Side-chain swaps in a nanobody against a DUF4258 protein

The target is a DUF4258 domain-containing protein from the Terrabacteria group: MNMKTVKKALMTSKVTIGEHAKDRMAKRGYTRKDLISCIMTGSIVEHQIRKGKPCLLIEGQDLDELPIAMVIGHDLKPGYLKVVTVMPPLKGKFKRVI

The starting binder is a nanobody (VHH), numbered sequentially along its chain: QLQLVESGGGLVQAGGSLRLSCTASGSNALMGWFRQGPGKEREFVAYISSDGSRTYYADSVKGRFTISRDNAKNTLYLQMNSLKSEDTAVYYCAAFYTKNDIIIAVWGKGTRVTVSS

The predicted pose of the binder on its target:
């Protein structure tokens, strides 16, 4: 799984938003449009394994051009990718306030 | 059902300008422009928030292209200035929304832009 595959999934309506990701979006103030922006502007930072399954850590920009990261993996639905979680960069949103 | 219709493509000389339009059939969605050059994959150009307050551009077009929208007319615009031969592509209007936790992309048929030297 690479950025080409992730962008193709977005462009072909095959990206789902996981329940944990929705919870993190609500708590951290990210919108669905920020996820789209992160994918369109993003690069792979790290390949991860979560619960025995491969995932990508992607860093990009939100709609305010501030850093945002997400974890994306394969969904249970064949051919779909799932946004697993969304987070600020290492220094978090504290940096955006200062 | 959201439908997107692009217009305004054509042949233009390098250094010239062109304005693309996209009429949407009613949507409060994140909208943008994408393009596909000869032998290349479709790539992001610009997007604009539903209320027009937030914009983002690909690095290759920053400072030359301006995205805007007129929500009263349900129309998305792309003003393209200082055109280069590398901007030759089919330009697609896109809208993104969420249905049943799936991010849905809707595409127009595209409008061709050819930049000649």

Every structure and every effect on binding here comes from a computed prediction of the interface, and none is measured.

Following Thr55Tyr and Phe96Ile in the binder, how does the candidate compare with its parent, the starting design?

Result: It is predicted to bind worse. At the start of the binder's CDR3 loop, Phe96 rests against the target's helical residues Leu10 and Ile36, while the smaller isoleucine reaches only Ile36. Binder position 55 just grazes target Glu65 either way, and binder Asp101 gains a salt bridge to target Arg32. Poorer hydrophobic packing is a plausible cause, though neither swap is tested alone. The parent stays, as it does unless a candidate improves on it.

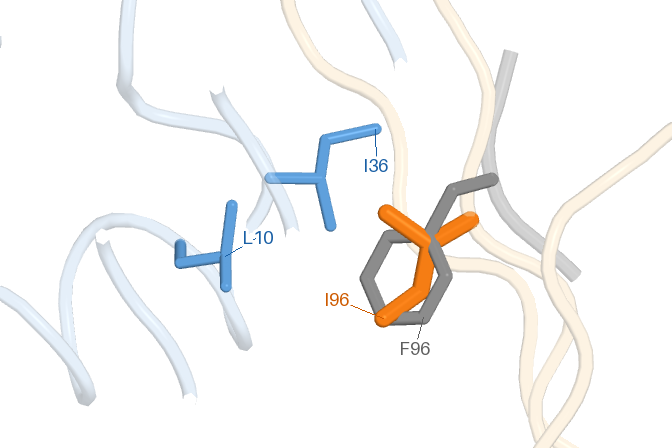
Phe96Ile is shown beside target Leu10 and Ile36, with the old side chain gray, the new one orange and the target's residues blue. These views use one predicted model apiece and draw its polar contacts as dashes; the description keeps to bonds found in a majority of the models.

Does Arg54Ser render the binder less effective at binding the target?

Result: No, it is predicted to be about equally effective. Arg54, in the binder's CDR2 loop, lies against target Leu63 and forms a salt bridge with target Asp64. Serine gives up the bridge and only brushes Leu63, and binder Phe96 slips off target Leu10. The bridge seems to be worth little, as is common for charge pairs that water can reach.

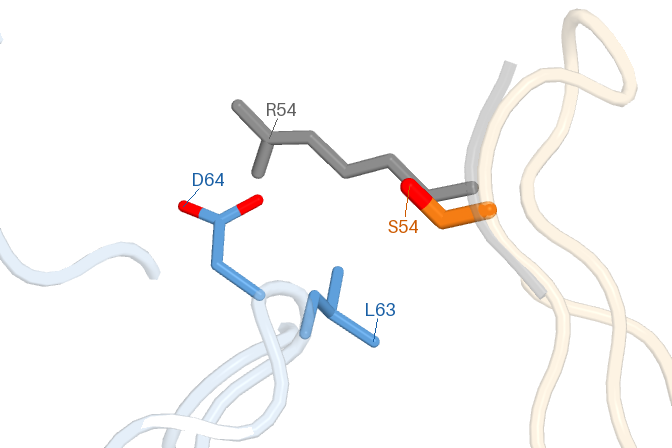
Arg54Ser is shown with target Leu63 and Asp64.

Is Asn28Gly likely to make the binder stickier toward the target?

Result: No, predicted binding is essentially unchanged. Asn28, in the binder's CDR1 loop, has no lasting contact with the target, and glycine comes only just within reach of target Lys33. Removing this side chain appears to take nothing from the interface.

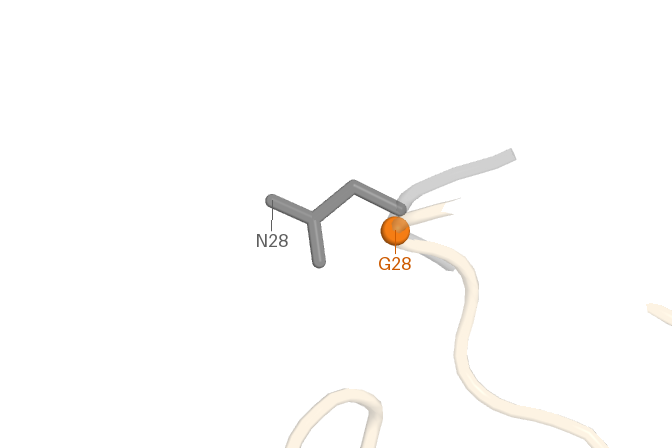
Asn28Gly is shown with no target residue near enough to draw.

After Ala29Leu, how does the binder compare with the parent?

Result: It is expected to bind comparably. Neither alanine nor leucine at this CDR1 position holds a contact with the target. A larger hydrophobic side chain presumably has little to offer when there is no target surface to bury it against.

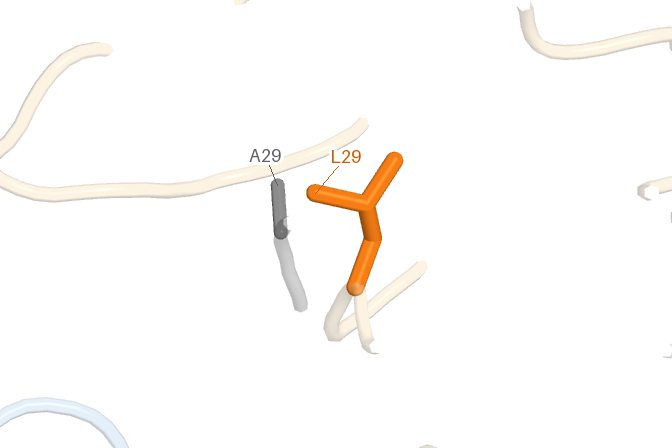
Ala29Leu is shown with no target residue in drawing range.

Does Thr98Pro make the binder less effective?

Result: Yes, it is predicted to be less effective. Threonine and proline at this CDR3 position both lean on target Arg32, so the contacts do not explain the loss. Proline restricts the backbone and has no amide hydrogen, which may disturb the shape of the loop.

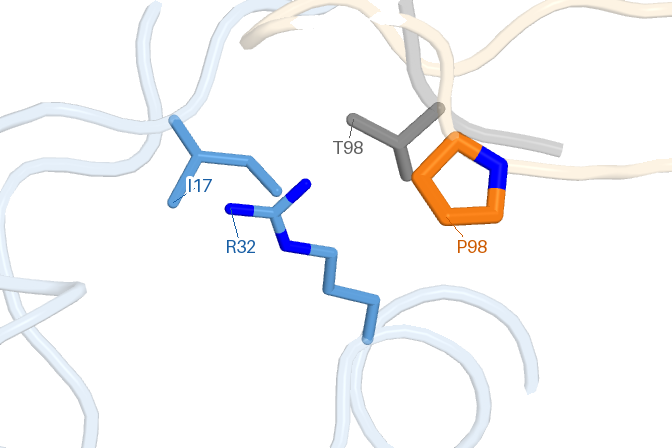
Thr98Pro is shown with target Ile17 and Arg32.

Are Arg54Tyr and Lys99Glu together likely to make the binder stickier?

Result: Yes, it is predicted to be stickier. Binder Tyr54 gives up the salt bridge to target Asp64 but lies against target Glu65 as well as Leu63. Binder position 99 makes no stable contact before or after its charge is reversed. Elsewhere, binder Asp101 gains a salt bridge to target Arg32, and binder Tyr47 leaves target Leu63. The ring's packing may help, or a more negative CDR3 may suit the target's lysines and arginines, but the two cannot be separated here. Both swaps pass into the new parent.

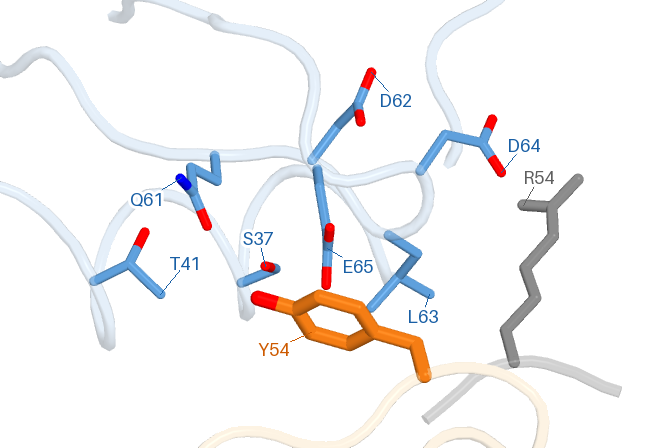
Arg54Tyr is shown among target residues including Leu63, Asp64 and Glu65.

With Phe96Met and Ile103Val, how does binding compare with the parent's?

Result: It is predicted to be far worse. Binder Met96 still meets target Leu10 and Ile36. Val103, in the binder's CDR3, keeps isoleucine's contacts with target Leu10, Val15, Ile17 and Ile36, along with the backbone hydrogen bond to Val15. Only the contact between binder Ile102 and target Tyr80 disappears, which hardly accounts for so large a drop. The new side chains may touch the same hydrophobic patch while filling it less snugly.

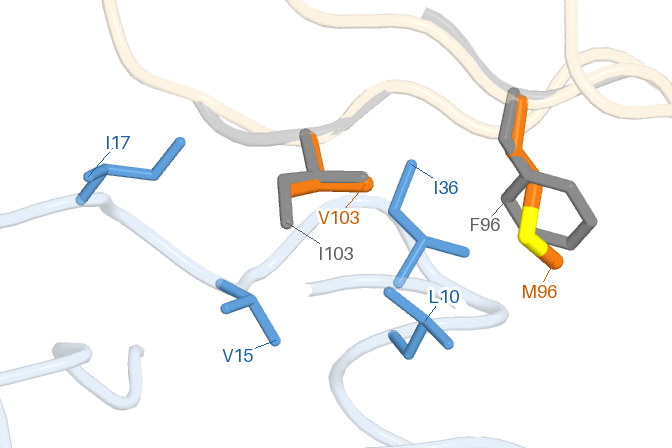
Ile103Val and Phe96Met are shown with target Leu10, Val15, Ile17 and Ile36.

Do Ile103Val and Ile104Gly leave the binder less effective?

Result: Yes, much less effective in the prediction. Binder Val103 again keeps its partners, and neighboring position 104 only skims the target before and after. Around them, however, binder Asp101, Ile102 and Ala105 lose their contacts with target Arg32, Tyr80 and Met11, respectively. Valine, one carbon shorter than isoleucine, is common to this large loss and the previous one and so falls under suspicion, but a flexible glycine could also loosen the loop.

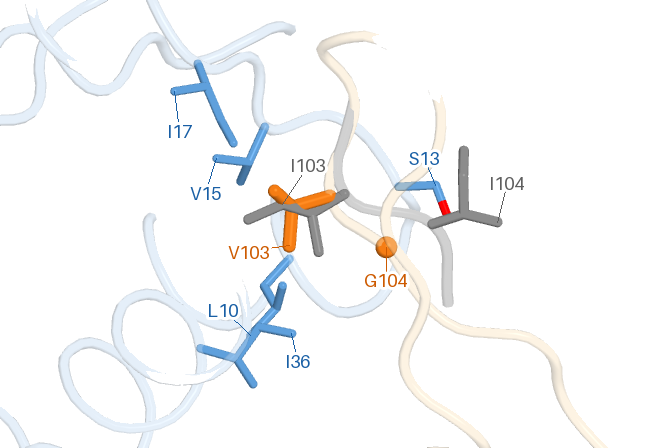
Ile103Val and Ile104Gly are shown with target Leu10, Ser13, Val15, Ile17 and Ile36.

Is Asp101Gly likely to tighten the binder's hold on the target?

Result: No, the predicted hold is weaker. Asp101, in the binder's CDR3, forms salt bridges with the target's helical residues Lys22 and Arg32 and also rests against Lys22. Glycine retains only the backbone hydrogen bond to target Ile17. The swap does remove a negative charge from beside target Glu19, but the lost attraction apparently outweighs that relief.

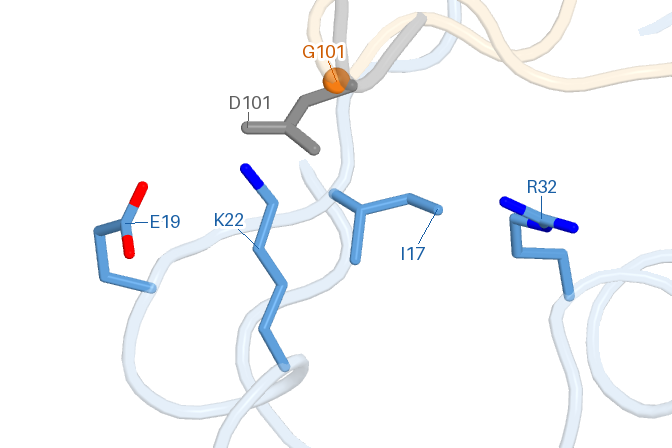
Asp101Gly is shown with target Ile17, Glu19, Lys22 and Arg32.

Following Ile103Gly, how does the candidate measure up to the parent?

Result: It is predicted to bind far worse. Binder Ile103 nestles among target Leu10, Val15, Ile17 and Ile36, where a strand meets the helices. With glycine there, the binder cannot be placed reliably on the target, so no new contacts can be described. Since this swap comes alone, it suggests that the isoleucine anchors the interface.

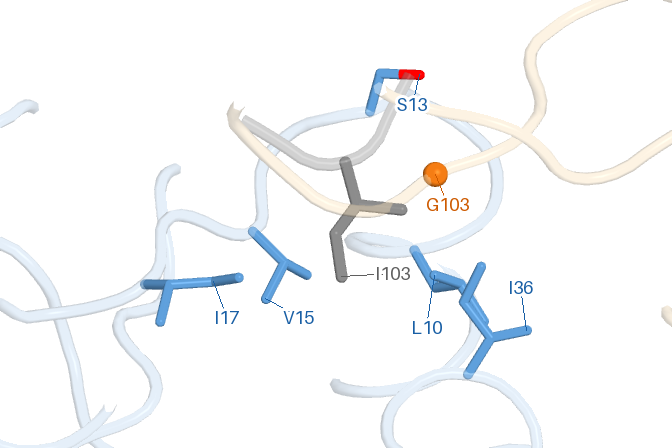
Ile103Gly is shown with target Leu10, Ser13, Val15, Ile17 and Ile36.

Does Ser50Asp render the binder less effective?

Result: No, it is predicted to be more effective. Ser50, in the binder's CDR2, makes a hydrogen bond to Lys33 on a target helix. Aspartate sits against the same lysine and forms a salt bridge with it. Giving a positive side chain a negative partner in place of a neutral one probably explains the gain, and Asp50 joins the parent.

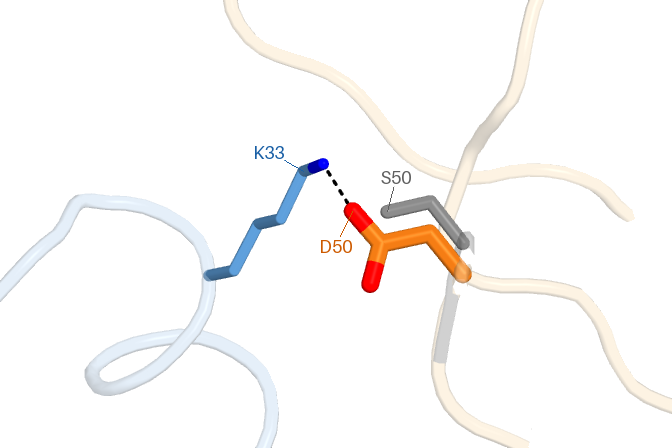
Ser50Asp is shown with target Lys33.

With Asp50 now in the binder, is Asp101Gly likely to make it stickier?

Result: No, it is expected to be less sticky. In this parent, binder Asp101 has its salt bridge and packing with target Lys22, without the bridge to target Arg32. Glycine loses the Lys22 contacts and keeps the backbone bond to target Ile17. The repeated loss points to the lysine pairing as valuable, although glycine's flexibility may contribute too.

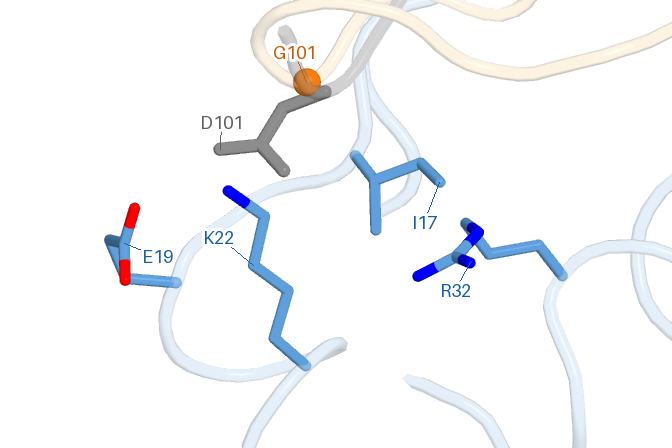
Asp101Gly is shown beside target Ile17, Glu19, Lys22 and Arg32.

After Tyr54Ser, how does binding compare with the parent's?

Result: Computed binding is about the same. Binder Tyr54 here makes a hydrogen bond to target Gln61 and lies against target Glu65, whereas serine bonds to the backbone of target Leu63. One polar contact may stand in for another. The ring thus looks dispensable, which cautions against crediting it with the earlier gain made alongside Lys99Glu. The parent keeps Tyr54.

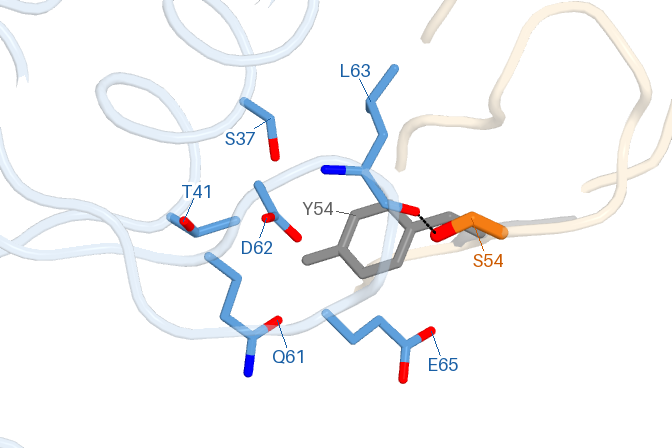
Tyr54Ser is shown among target residues including Gln61, Leu63 and Glu65.

Does Tyr54Gln make the binder less effective?

Result: No, the prediction makes it more effective. Binder Gln54 preserves the contacts with target Gln61 and Glu65 and adds hydrogen bonds to target Ser37 and the backbone of target Asp62. Binder Tyr47 loses its own bond to Ser37, while binder Phe96 gains contact with target Met40. Glutamine's flexible amide can both donate and accept hydrogen bonds, which seems to suit this polar site better than arginine, serine or tyrosine does. Gln54 is carried forward.

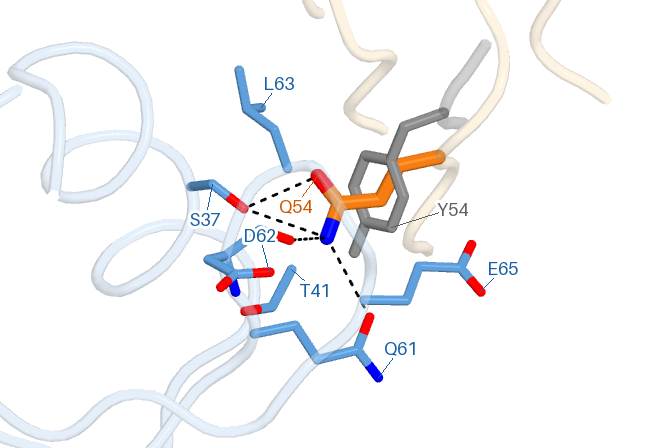
Tyr54Gln is shown among target residues including Ser37, Gln61, Asp62 and Glu65.

Is Asn28Gly likely to make this parent stickier?

Result: No, modelled binding stays about level. Binder Asn28 now grazes target Lys33, and glycine makes a backbone hydrogen bond to it, while binder Phe44 loses contact with target Met40. These changes may cancel, or both may be minor. Asn28 stays.

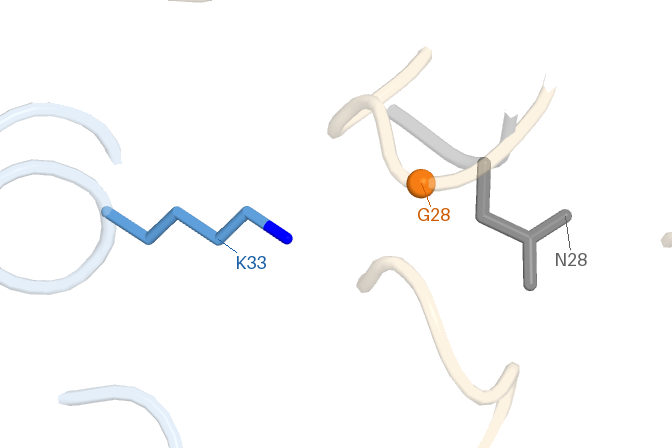
Asn28Gly is shown with target Lys33.

Following Thr98Val, how does the binder compare with the parent?

Result: It is predicted to bind comparably. Valine keeps threonine's contact with target Arg32 and also reaches target Ile17, while binder Asp101 loses the salt bridge it makes to Arg32 in this parent. Valine and threonine share a small branched shape that proline lacks, so shape may matter more here than the hydroxyl group. The parent keeps Thr98.

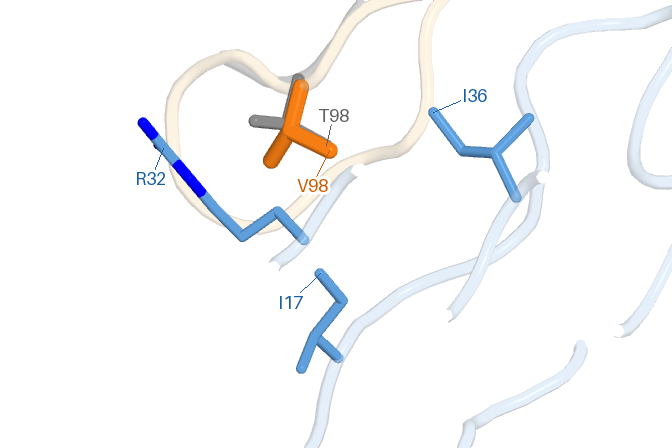
Thr98Val is shown with target Ile17, Arg32 and Ile36.

Do Thr98Tyr and Ile102Trp render the binder less effective?

Result: Yes, it is predicted to be far less effective. Binder Tyr98 lies against target Ile17 and Arg32. Binder Trp102 spreads over target Lys14, Val15, Thr16 and Tyr80, where isoleucine makes only glancing contact with the target. Binder Asp101 adds a backbone hydrogen bond to target Thr16, and binder Tyr47 regains target Ser37 and Leu63. Yet binder Gln54 loses its contacts with target Ser37, Asp62 and Glu65. One or both bulky rings may shift how the whole binder sits, gaining contact in CDR3 at the expense of fit in CDR2.

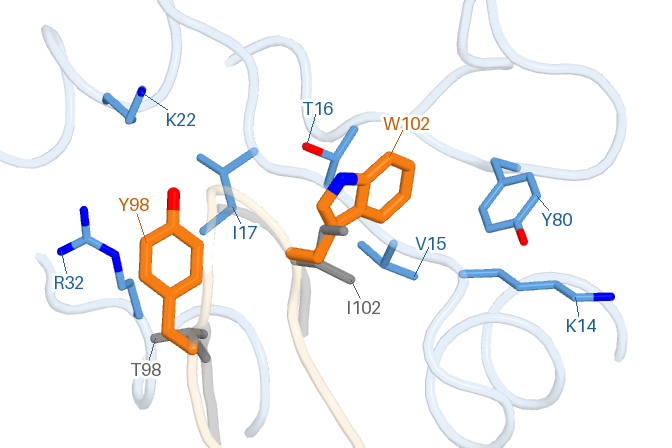
Ile102Trp and Thr98Tyr are shown among target residues including Lys14, Val15, Thr16, Ile17, Arg32 and Tyr80.

Is Ser49Asn likely to make the binder stickier toward the target?

Result: Yes, it is expected to be stickier. Ser49, in the binder's CDR2, hardly reaches Leu63 in a target loop. The longer asparagine makes a hydrogen bond to that residue's backbone, and binder Leu30 now settles against Leu63 as well. The extra reach plausibly secures this loop, and Asn49 is kept.

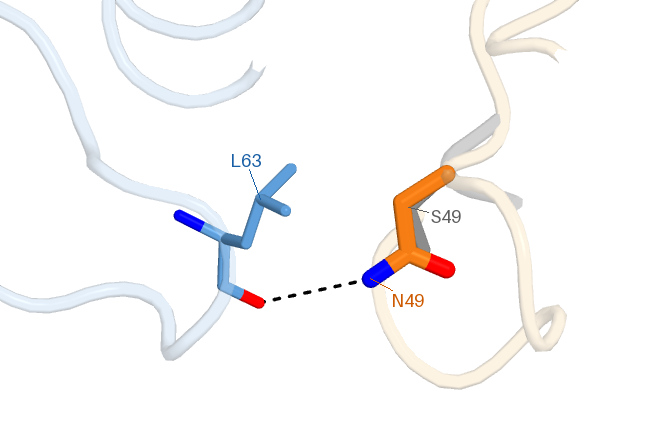
Ser49Asn is shown with target Leu63.

The best design overall carries Ser49Asn, Ser50Asp, Arg54Gln and Lys99Glu, and it is predicted to bind far better than the start, with a confidently modelled interface: QLQLVESGGGLVQAGGSLRLSCTASGSNALMGWFRQGPGKEREFVAYINDDGSQTYYADSVKGRFTISRDNAKNTLYLQMNSLKSEDTAVYYCAAFYTENDIIIAVWGKGTRVTVSS

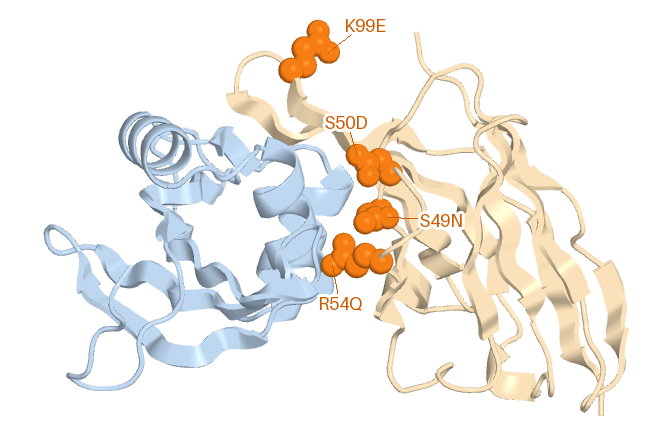
The whole final complex is shown with the target pale blue, the binder pale orange and the side chains that differ from the start as orange spheres.

What, then, does this target want from a binder? The predictions favor a well-filled hydrophobic center, with binder Ile103 and probably Phe96 against the patch around target Leu10 and Ile36, and the CDR3 backbone bonded to the target strand at Val15 and Ile17. Binder Phe34, Phe44, Tyr47, Tyr56 and Trp107 cover the area around target Met11 and Met40, though no swap tests them.

Around that center, the predictions favor matched polar partners: aspartate at binder position 50 for target Lys33, aspartate at 101 for target Lys22 and Arg32, and amides at 49 and 54 that reach the target's backbone at Leu63 and Asp62. Binder position 98 accepts a small branched side chain, and the separate value of binder Glu99 is unresolved.

They disfavor glycine at binder positions 101 or 103 and proline at 98. On the less certain evidence of paired swaps, they also disfavor trimming binder Phe96, Ile103 or Ile104, and placing large aromatic rings at 98 and 102 together, even though those rings touch more of the target.